# Interface mutations in a nanobody designed against ribonuclease VapC

Phe15 presented an aromatic ring on a helical surface of ribonuclease VapC from an Actinomycetes bacterium, at a site that also included a strand and neighbouring loops. All structures and binding effects described here were predicted by computation, and none was measured.

Target sequence: MLESVLLDSSAVIAFYNSGDKHHKKIVADISQTSAKFLISTITLTESMVAAFKVSEKESERMLQELTRGFEPFIEVTSQIAMAAAKLRAKTGLATPDAIISASASATGAMLWTFDKALAKAHNGSRLIGS

Starting nanobody (VHH) sequence: QVQLVESGGGSVQAGGSLRLSCAASGYTDRIFFMAWFRQAPGKGDERVAVIFIGPGAPNYADSVKGRFTISQDNAKNTVYLQMNSLKPEDTALYYCASYAKRGGYSNIYNWGQGTQVTVSS

The two are predicted to dock like this:
């Protein structure tokens, strides 16, 4: 069975930004791993913010790139939303992080993150920044 | 499907340079990364460089870091391997591969035929 990896928003942002201090690390890790790489639609939201601030043309380019890499995106279903609410109530994670954690659990994917708090809160994560 | 055609191989003396090209055609819009592999006589395949087509981000095998550069053109359908400071141990059949999502979560490699690089001392 092919392993699945869900990338959090920080990993995706770093992957597409050569100036990010984590860029070389995430590029290397993705290139060395035979896995299905997944993202949540909440990560689509978070990854697109900077592109929309630049221009409509840049937003179109970035969406095309995210689609090339990660389609189909993992939807925030009501089941995932309920699991995220429970997790946030228990751990205090911010809502996007709770949704990302719940999405990794729902898909059986290992969560890759540079965020120490998310890595600590999510069972079955890889902290790729340490 | 994706078809890959390599070019630019040949013979060069040690210390020289070559630039390989890999042109992709067909259904290229789903290519996630392209890579260069080499196979030297009596050795297994080595992936020497990879480039993610979207961000243009490269990664290299340790054996070629600092000497080889992978790049892509503006259309992102052709990748290049600039090989500098060539050594006799770089002698190999060089071939490119593409890695793409086929549908859903299925993934597929496509392989080129290869181009020979020979480095003489």
């Amino acid at each position: 069975m092919l392993e699945s990896v869900l990338l959090d928003s920080s990993a995706v942002i770093a992957f597409y930004n050569s100036g990010d201090k984590h860029h070389k690390k995430i590029v290397a890790d993705i290139s060395q791993t035979s896995a299905k790489f997944l993202i949540s639609t909440i990560t689509l939201t978070e990854s697109m913010v900077a592109a929309f601030k630049v221009s409509e043309k840049e937003s179109e380019r970035m969406l095309q790139e995210l689609t090339r890499g990660f389609e189909p995106f993992i939807e925030v279903t009501s089941q995932i939303a309920m699991a995220a609410a429970k997790l946030r109530a228990k751990t205090g994670l911010a809502t996007p992080d709770a949704i990302i954690s719940a999405s990794a659990s729902a898909t059986g994917a290992m969560l890759w993150t540079f965020d120490k708090a998310l890595a600590k809160a999510h069972n079955g994560s890889r902290l790729i920044g340490s | 499907q994706v078809q890959l055609v390599e070019s630019g191989g040949g013979s060069v003396q040690a210390g020289g340079s070559l630039r390989l090209s890999c042109a992709a055609s067909g259904y290229t819009d789903r290519i996630f990364f392209m890579a260069w592999f080499r196979q030297a006589p009596g050795k297994g395949d080595e992936r020497v460089a990879v480039i993610f087509i979207g961000p243009g981000a490269p990664n290299y095998a340790d054996s070629v870091k600092g000497r080889f550069t992978i790049s892509q053109d503006n259309a992102k359908n052709t990748v290049y391997l600039q090989m500098n400071s060539l050594k006799p141990e770089d002698t190999a059949l060089y071939y490119c591969a593409s890695y793409a999502k086929r549908g859903g979560y299925s993934n597929i490699y496509n392989w080129g035929q290869g181009t020979q690089v020979t480095v003489s001392s």

Residues were numbered sequentially along each chain, without an antibody numbering scheme. Every mutation was in the binder, and each candidate was compared with the reference, the best design up to that point.

## CDR1 and CDR2 against the target helices

The first candidate carried p.Phe32Val, at a CDR1 ring that rested against target Phe15, Ile30 and Gly69. Predicted binding was diminished by it. No reliable pose was obtained, but valine was probably too short to bridge these residues.

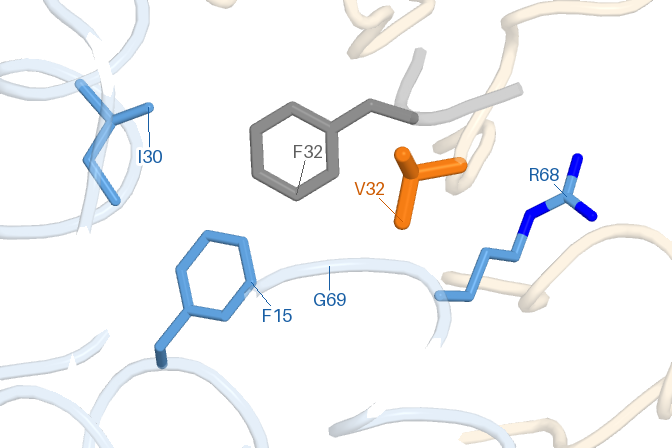
The p.Phe32Val site, with the old side chain in gray, the new one in orange and target Phe15, Ile30, Arg68 and Gly69 in blue. Each close-up shows one of several predicted models, with close polar atoms joined by dashes; the text counts only contacts that most of the models share.

In CDR2, p.Phe52Ile replaced a ring that touched target Phe15, Val27, Ile30 and Ser31. In this variant, modelled recognition of the target was poorer. Its contacts could not be assigned. Since isoleucine is also hydrophobic, the breadth of the ring may have mattered.

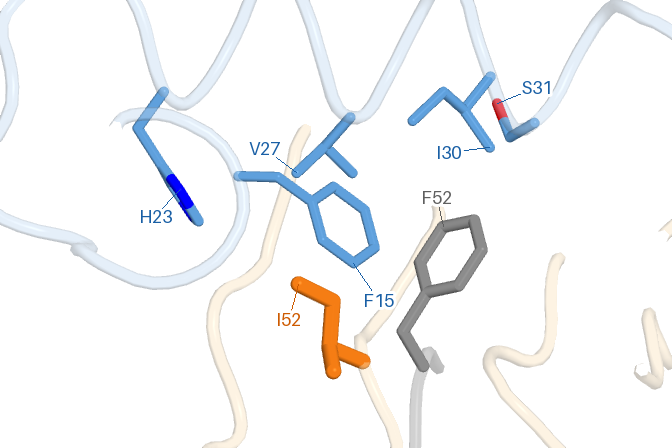
The p.Phe52Ile site with target Phe15, His23, Val27, Ile30 and Ser31.

Mutations p.Val50Thr and p.Pro55Leu were combined in CDR2, where the valine met target Ser31 and the proline met Phe15 and Tyr16. With both, the predicted complex seemed more loosely bound. Its geometry was uncertain, and either added polarity or a loss of loop rigidity could have contributed.

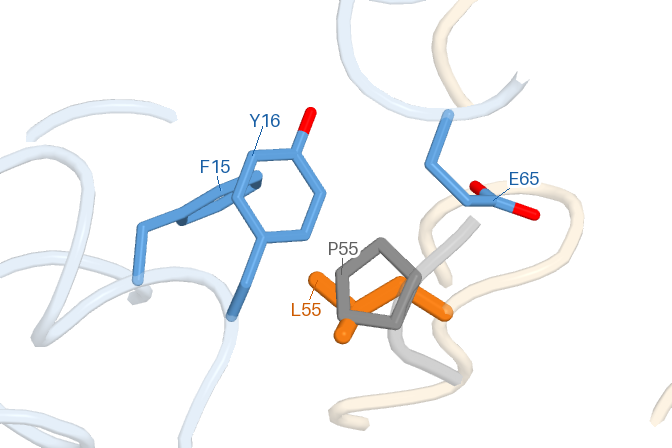
The p.Pro55Leu site with target Phe15, Tyr16 and Glu65.

The pair p.Asp29Glu and p.Ile31His altered two CDR1 residues that hydrogen-bonded to target Arg68 through their backbones. Weaker binding was computed, and the starting design remained the reference. No dependable pose emerged. Backbone bonds require no particular side chain, so a change in loop shape was one possible cause.

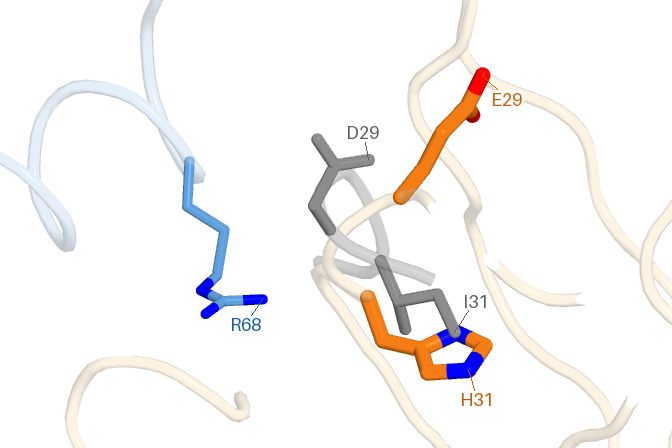
Mutations p.Asp29Glu and p.Ile31His beside target Arg68, with the variant laid onto the earlier pose.

## CDR3 at the strand and CDR2 along the helix

Mutation p.Lys101Asn shortened a CDR3 residue that only grazed target Phe37 and the stretch from Arg68 to Glu71. Predicted binding was greatly enhanced, and this candidate became the reference. Asn101 lay against target Phe37 and hydrogen-bonded to the backbones of Phe37 and Gly69. Binder Arg30 gained a salt bridge to target Glu71 and binder Phe32 reached Phe70, while binder Tyr105 left Lys36 and Leu38. A compact amide probably suited the exposed backbone better than a long, charged side chain.

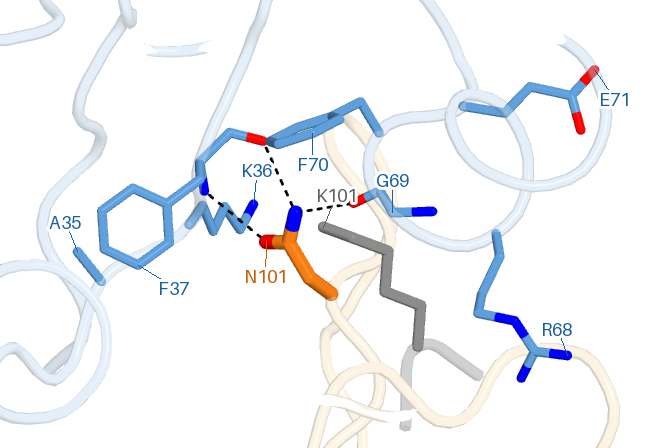
The p.Lys101Asn site with target Ala35 to Phe37 and Arg68 to Glu71.

Next, p.Asn59Lys replaced a CDR2 residue that touched target Ala28 and Ser31 and hydrogen-bonded to the latter. Recognition was predicted to be far poorer. The binder could not be placed with confidence; lysine may have been too long, or its charge unwelcome, so close to the helix.

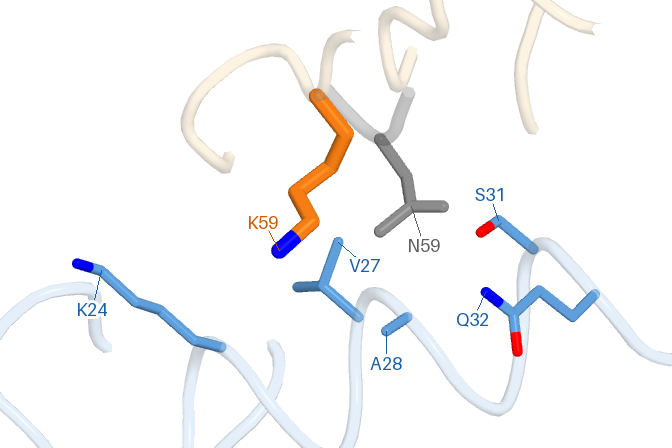
The p.Asn59Lys site with target Lys24, Val27, Ala28, Ser31 and Gln32.

Another candidate joined p.Phe52Trp, at the ring facing target Phe15, Val27, Ile30 and Ser31, with p.Asn59Thr, at the amide bonded to Ser31. The modelled complex seemed far more loosely bound. No trustworthy pose was available to distinguish crowding by tryptophan from loss of the amide.

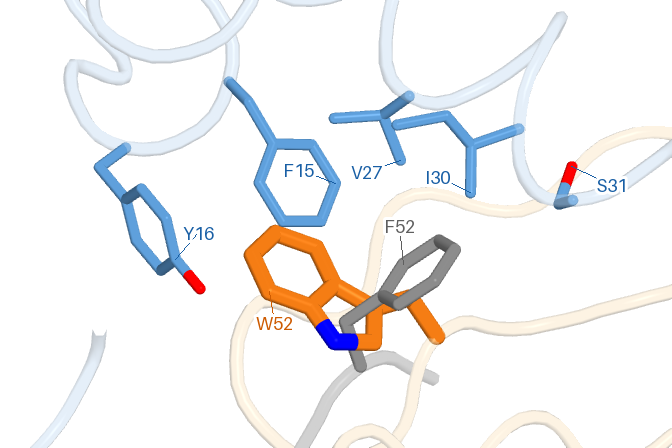
The p.Phe52Trp site with target Phe15, Tyr16, Val27, Ile30 and Ser31.

Mutations p.Asp29Phe and p.Gly103His came together. The aspartate's backbone had bonded to target Arg68, and the CDR3 glycine had skirted target Lys36 to Leu38, Glu71 and Pro72. The computation gave weaker binding. Phe29 kept the backbone bond, but His103 found no stable partner, the pose shifted, and binder Arg30 lost its salt bridge. Either larger side chain might have displaced the binder.

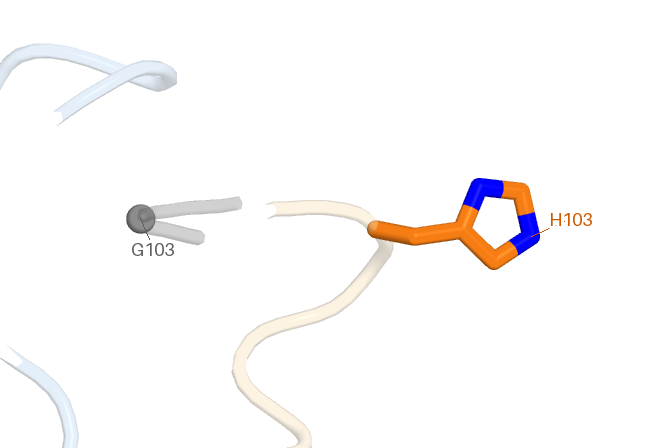
The p.Gly103His site, with the old binder laid onto the new pose.

The same lightly engaged glycine was changed by p.Gly103Ile, together with p.Ala57Ile at a CDR2 contact with target Val27. Predicted binding was enhanced, and both mutations entered the reference. Ile57 still met Val27, and Ile103 settled against target Pro72, although binder Phe52 lost Val27 and Ser31 and binder Pro55 lost Tyr16. Added nonpolar surface plausibly helped, but neither mutation was tested alone.

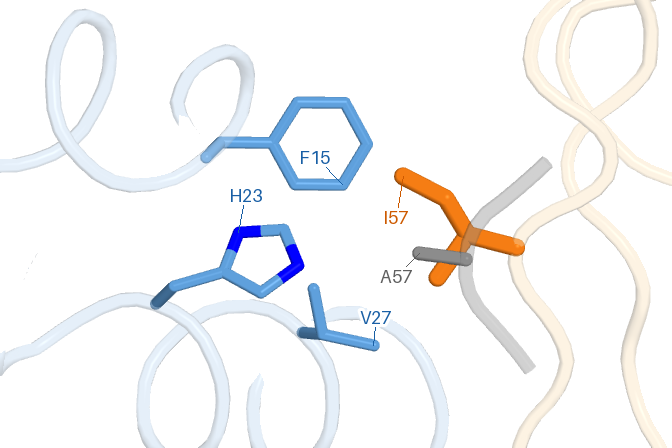
The p.Ala57Ile site with target Phe15, His23 and Val27.

## Around target Phe37 and Glu71

Mutations p.Ile31Thr and p.Tyr99Ile were then paired. The isoleucine's backbone had bonded to target Arg68, while the CDR3 tyrosine had leaned on target Phe37 and hydrogen-bonded to its backbone. Modelled recognition was far poorer, with no reliable pose. Isoleucine at 99 offered neither a ring nor a hydroxyl, a plausible cost that could not be separated from the change at 31.

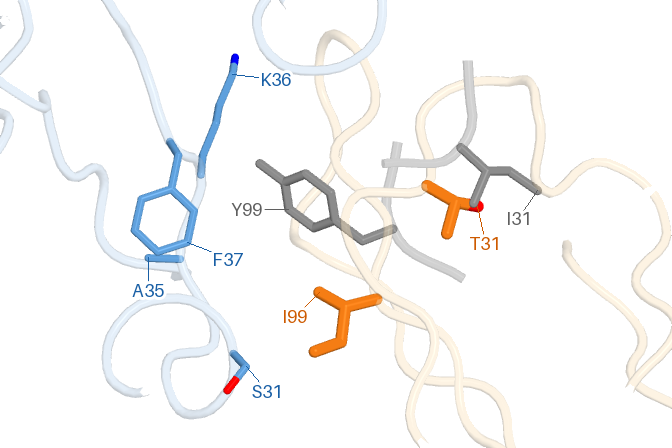
Mutations p.Tyr99Ile and p.Ile31Thr with target Ser31, Ala35, Lys36 and Phe37.

Mutation p.Asn101Leu removed the amide from a residue that now touched target Lys36 and bonded to the Phe37 backbone. With it, the predicted complex seemed much more loosely bound. Leu101 merely brushed target Gly69. Binder Tyr99 and Arg47 lost their bonds to the backbones of target Phe37 and Gln32, and packing on the helices was rearranged. As leucine is close to asparagine in size, polarity appeared to matter here.

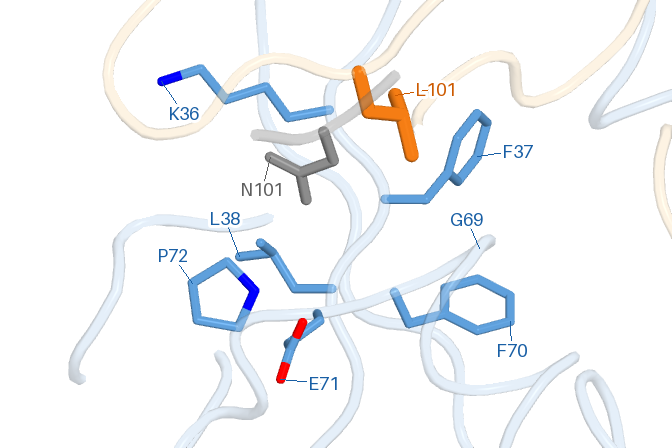
The p.Asn101Leu site with target Lys36 to Leu38 and Gly69 to Pro72.

In CDR1, p.Arg30Ser replaced an arginine that held target Glu71 by a salt bridge and a hydrogen bond to its backbone. Essentially unaltered binding was computed, and the reference was retained. Ser30 made only a glancing contact with target Arg68. The ion pair may have contributed little, as is common where water competes for the charges.

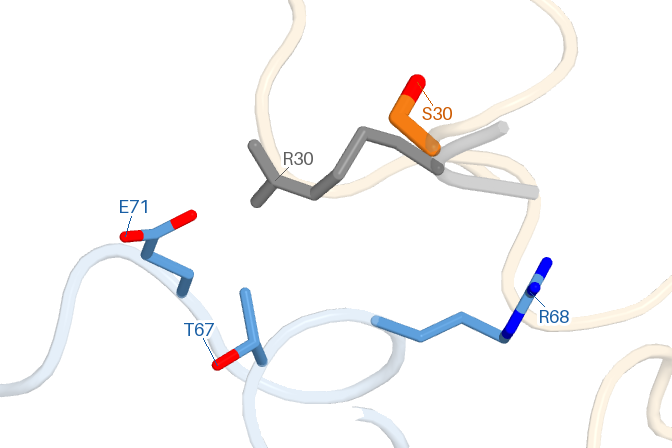
The p.Arg30Ser site with target Thr67, Arg68 and Glu71.

## The later part of CDR3 and the flanks of CDR1

Mutation p.Ile108Leu moved a side-chain branch at a CDR3 contact with target Leu2 and Lys36. Predicted binding was diminished. Leu108 kept both partners, and binder Phe52 regained target Ser31, so the contacts did not explain the result.

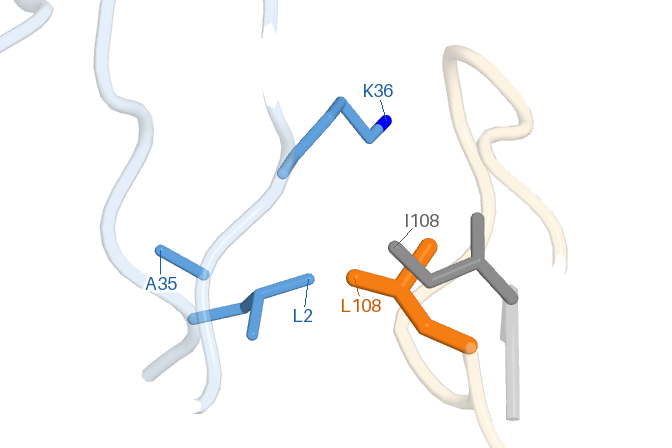
The p.Ile108Leu site with target Leu2, Ala35 and Lys36.

Nearby, p.Tyr105Val replaced a ring that by then had no persistent contact with the target. Modelled recognition was better, and this candidate became the reference. Val105 was equally unengaged, and binder Asn101 lost its bond to the backbone of target Phe37. The contacts gave no reason for the gain, although an effect on CDR3 conformation was conceivable.

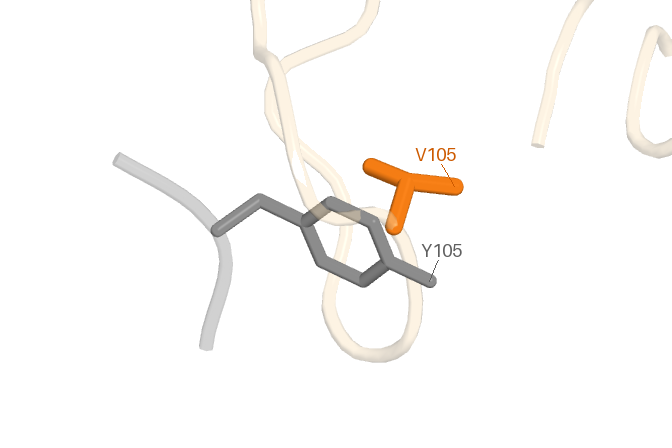
The p.Tyr105Val site, with the old binder laid onto the new pose.

A further candidate combined p.Phe33Gly, at a CDR1 ring that scarcely reached target Phe37, with p.Ile108Val, at the contact with target Leu2 and Lys36. The computed complex seemed far more loosely bound. Neither new residue held a steady contact, and the pose shifted. Binder Pro55 and Ile57 gained helical contacts, whereas binder Arg30, Phe32 and Arg47 each lost an interaction. Reduced reach at 108 or lost loop support at 33 could have been responsible.

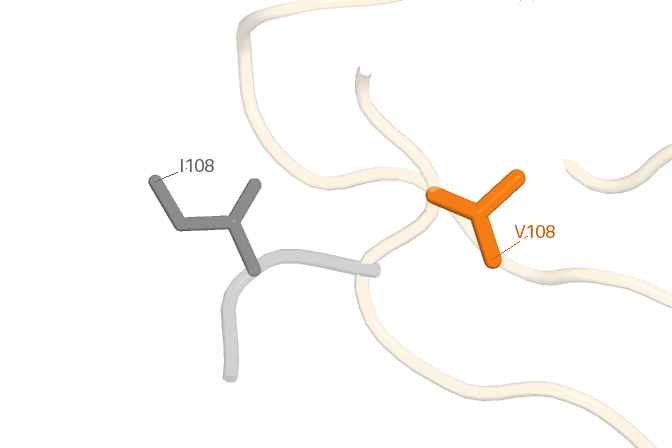
The p.Ile108Val site, with the old binder laid onto the new pose.

Mutation p.Asp29Ser changed a residue that was now only marginally in contact with target Arg68. Much weaker binding was computed. Ser29 was similarly marginal. Binder Tyr99 and Asn101 gained hydrogen bonds to the target backbone, while binder Tyr109 lost its bond to Ala35. These changes did not account for so large a decline; aspartate may have helped through its charge or by shaping CDR1.

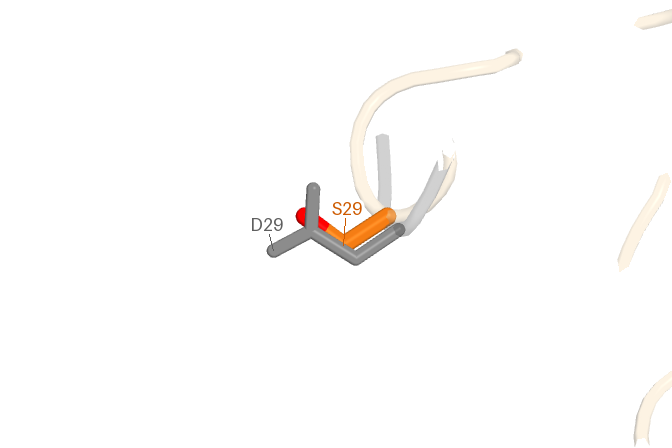
The p.Asp29Ser site in the binder.

## The interface as a whole

The best design carried p.Ala57Ile, p.Lys101Asn, p.Gly103Ile and p.Tyr105Val. It was predicted to bind far better than the starting nanobody, and its interface was modelled with confidence.

Final sequence: QVQLVESGGGSVQAGGSLRLSCAASGYTDRIFFMAWFRQAPGKGDERVAVIFIGPGIPNYADSVKGRFTISQDNAKNTVYLQMNSLKPEDTALYYCASYANRIGVSNIYNWGQGTQVTVSS

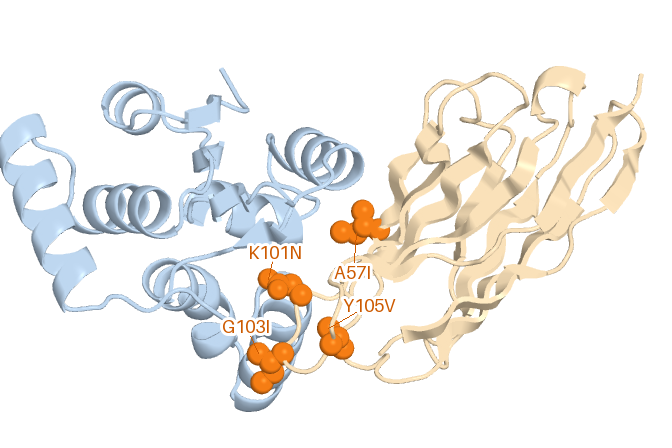
The final complex, with the target in pale blue, the binder in pale orange and the mutated side chains as orange spheres.

On the helical surface around target Phe15, the predictions favored phenylalanine at binder positions 32 and 52, where smaller aliphatic residues fared worse. Binder Arg47, Val50, Ile57 and Asn59 lined the helix bearing target Val27 and Ser31. Along the strand, the predictions favored residues able to hydrogen-bond to the target backbone: Tyr99 and Tyr109 did so in the final model, and asparagine at 101 was strongly preferred to lysine or leucine, although its own bonds did not persist. Isoleucine suited position 108, beside target Leu2 and Lys36. Isoleucines at 57 and 103 were favored as a pair, as was valine at 105.

Binder Ile31 supplied a backbone bond to target Arg68, whereas the Arg30 salt bridge appeared dispensable. The predictions argued against lysine at 59, leucine at 108 and serine in place of Asp29 and, on the evidence of paired mutations only, against tryptophan at 52 or removal of the rings at 33 and 99.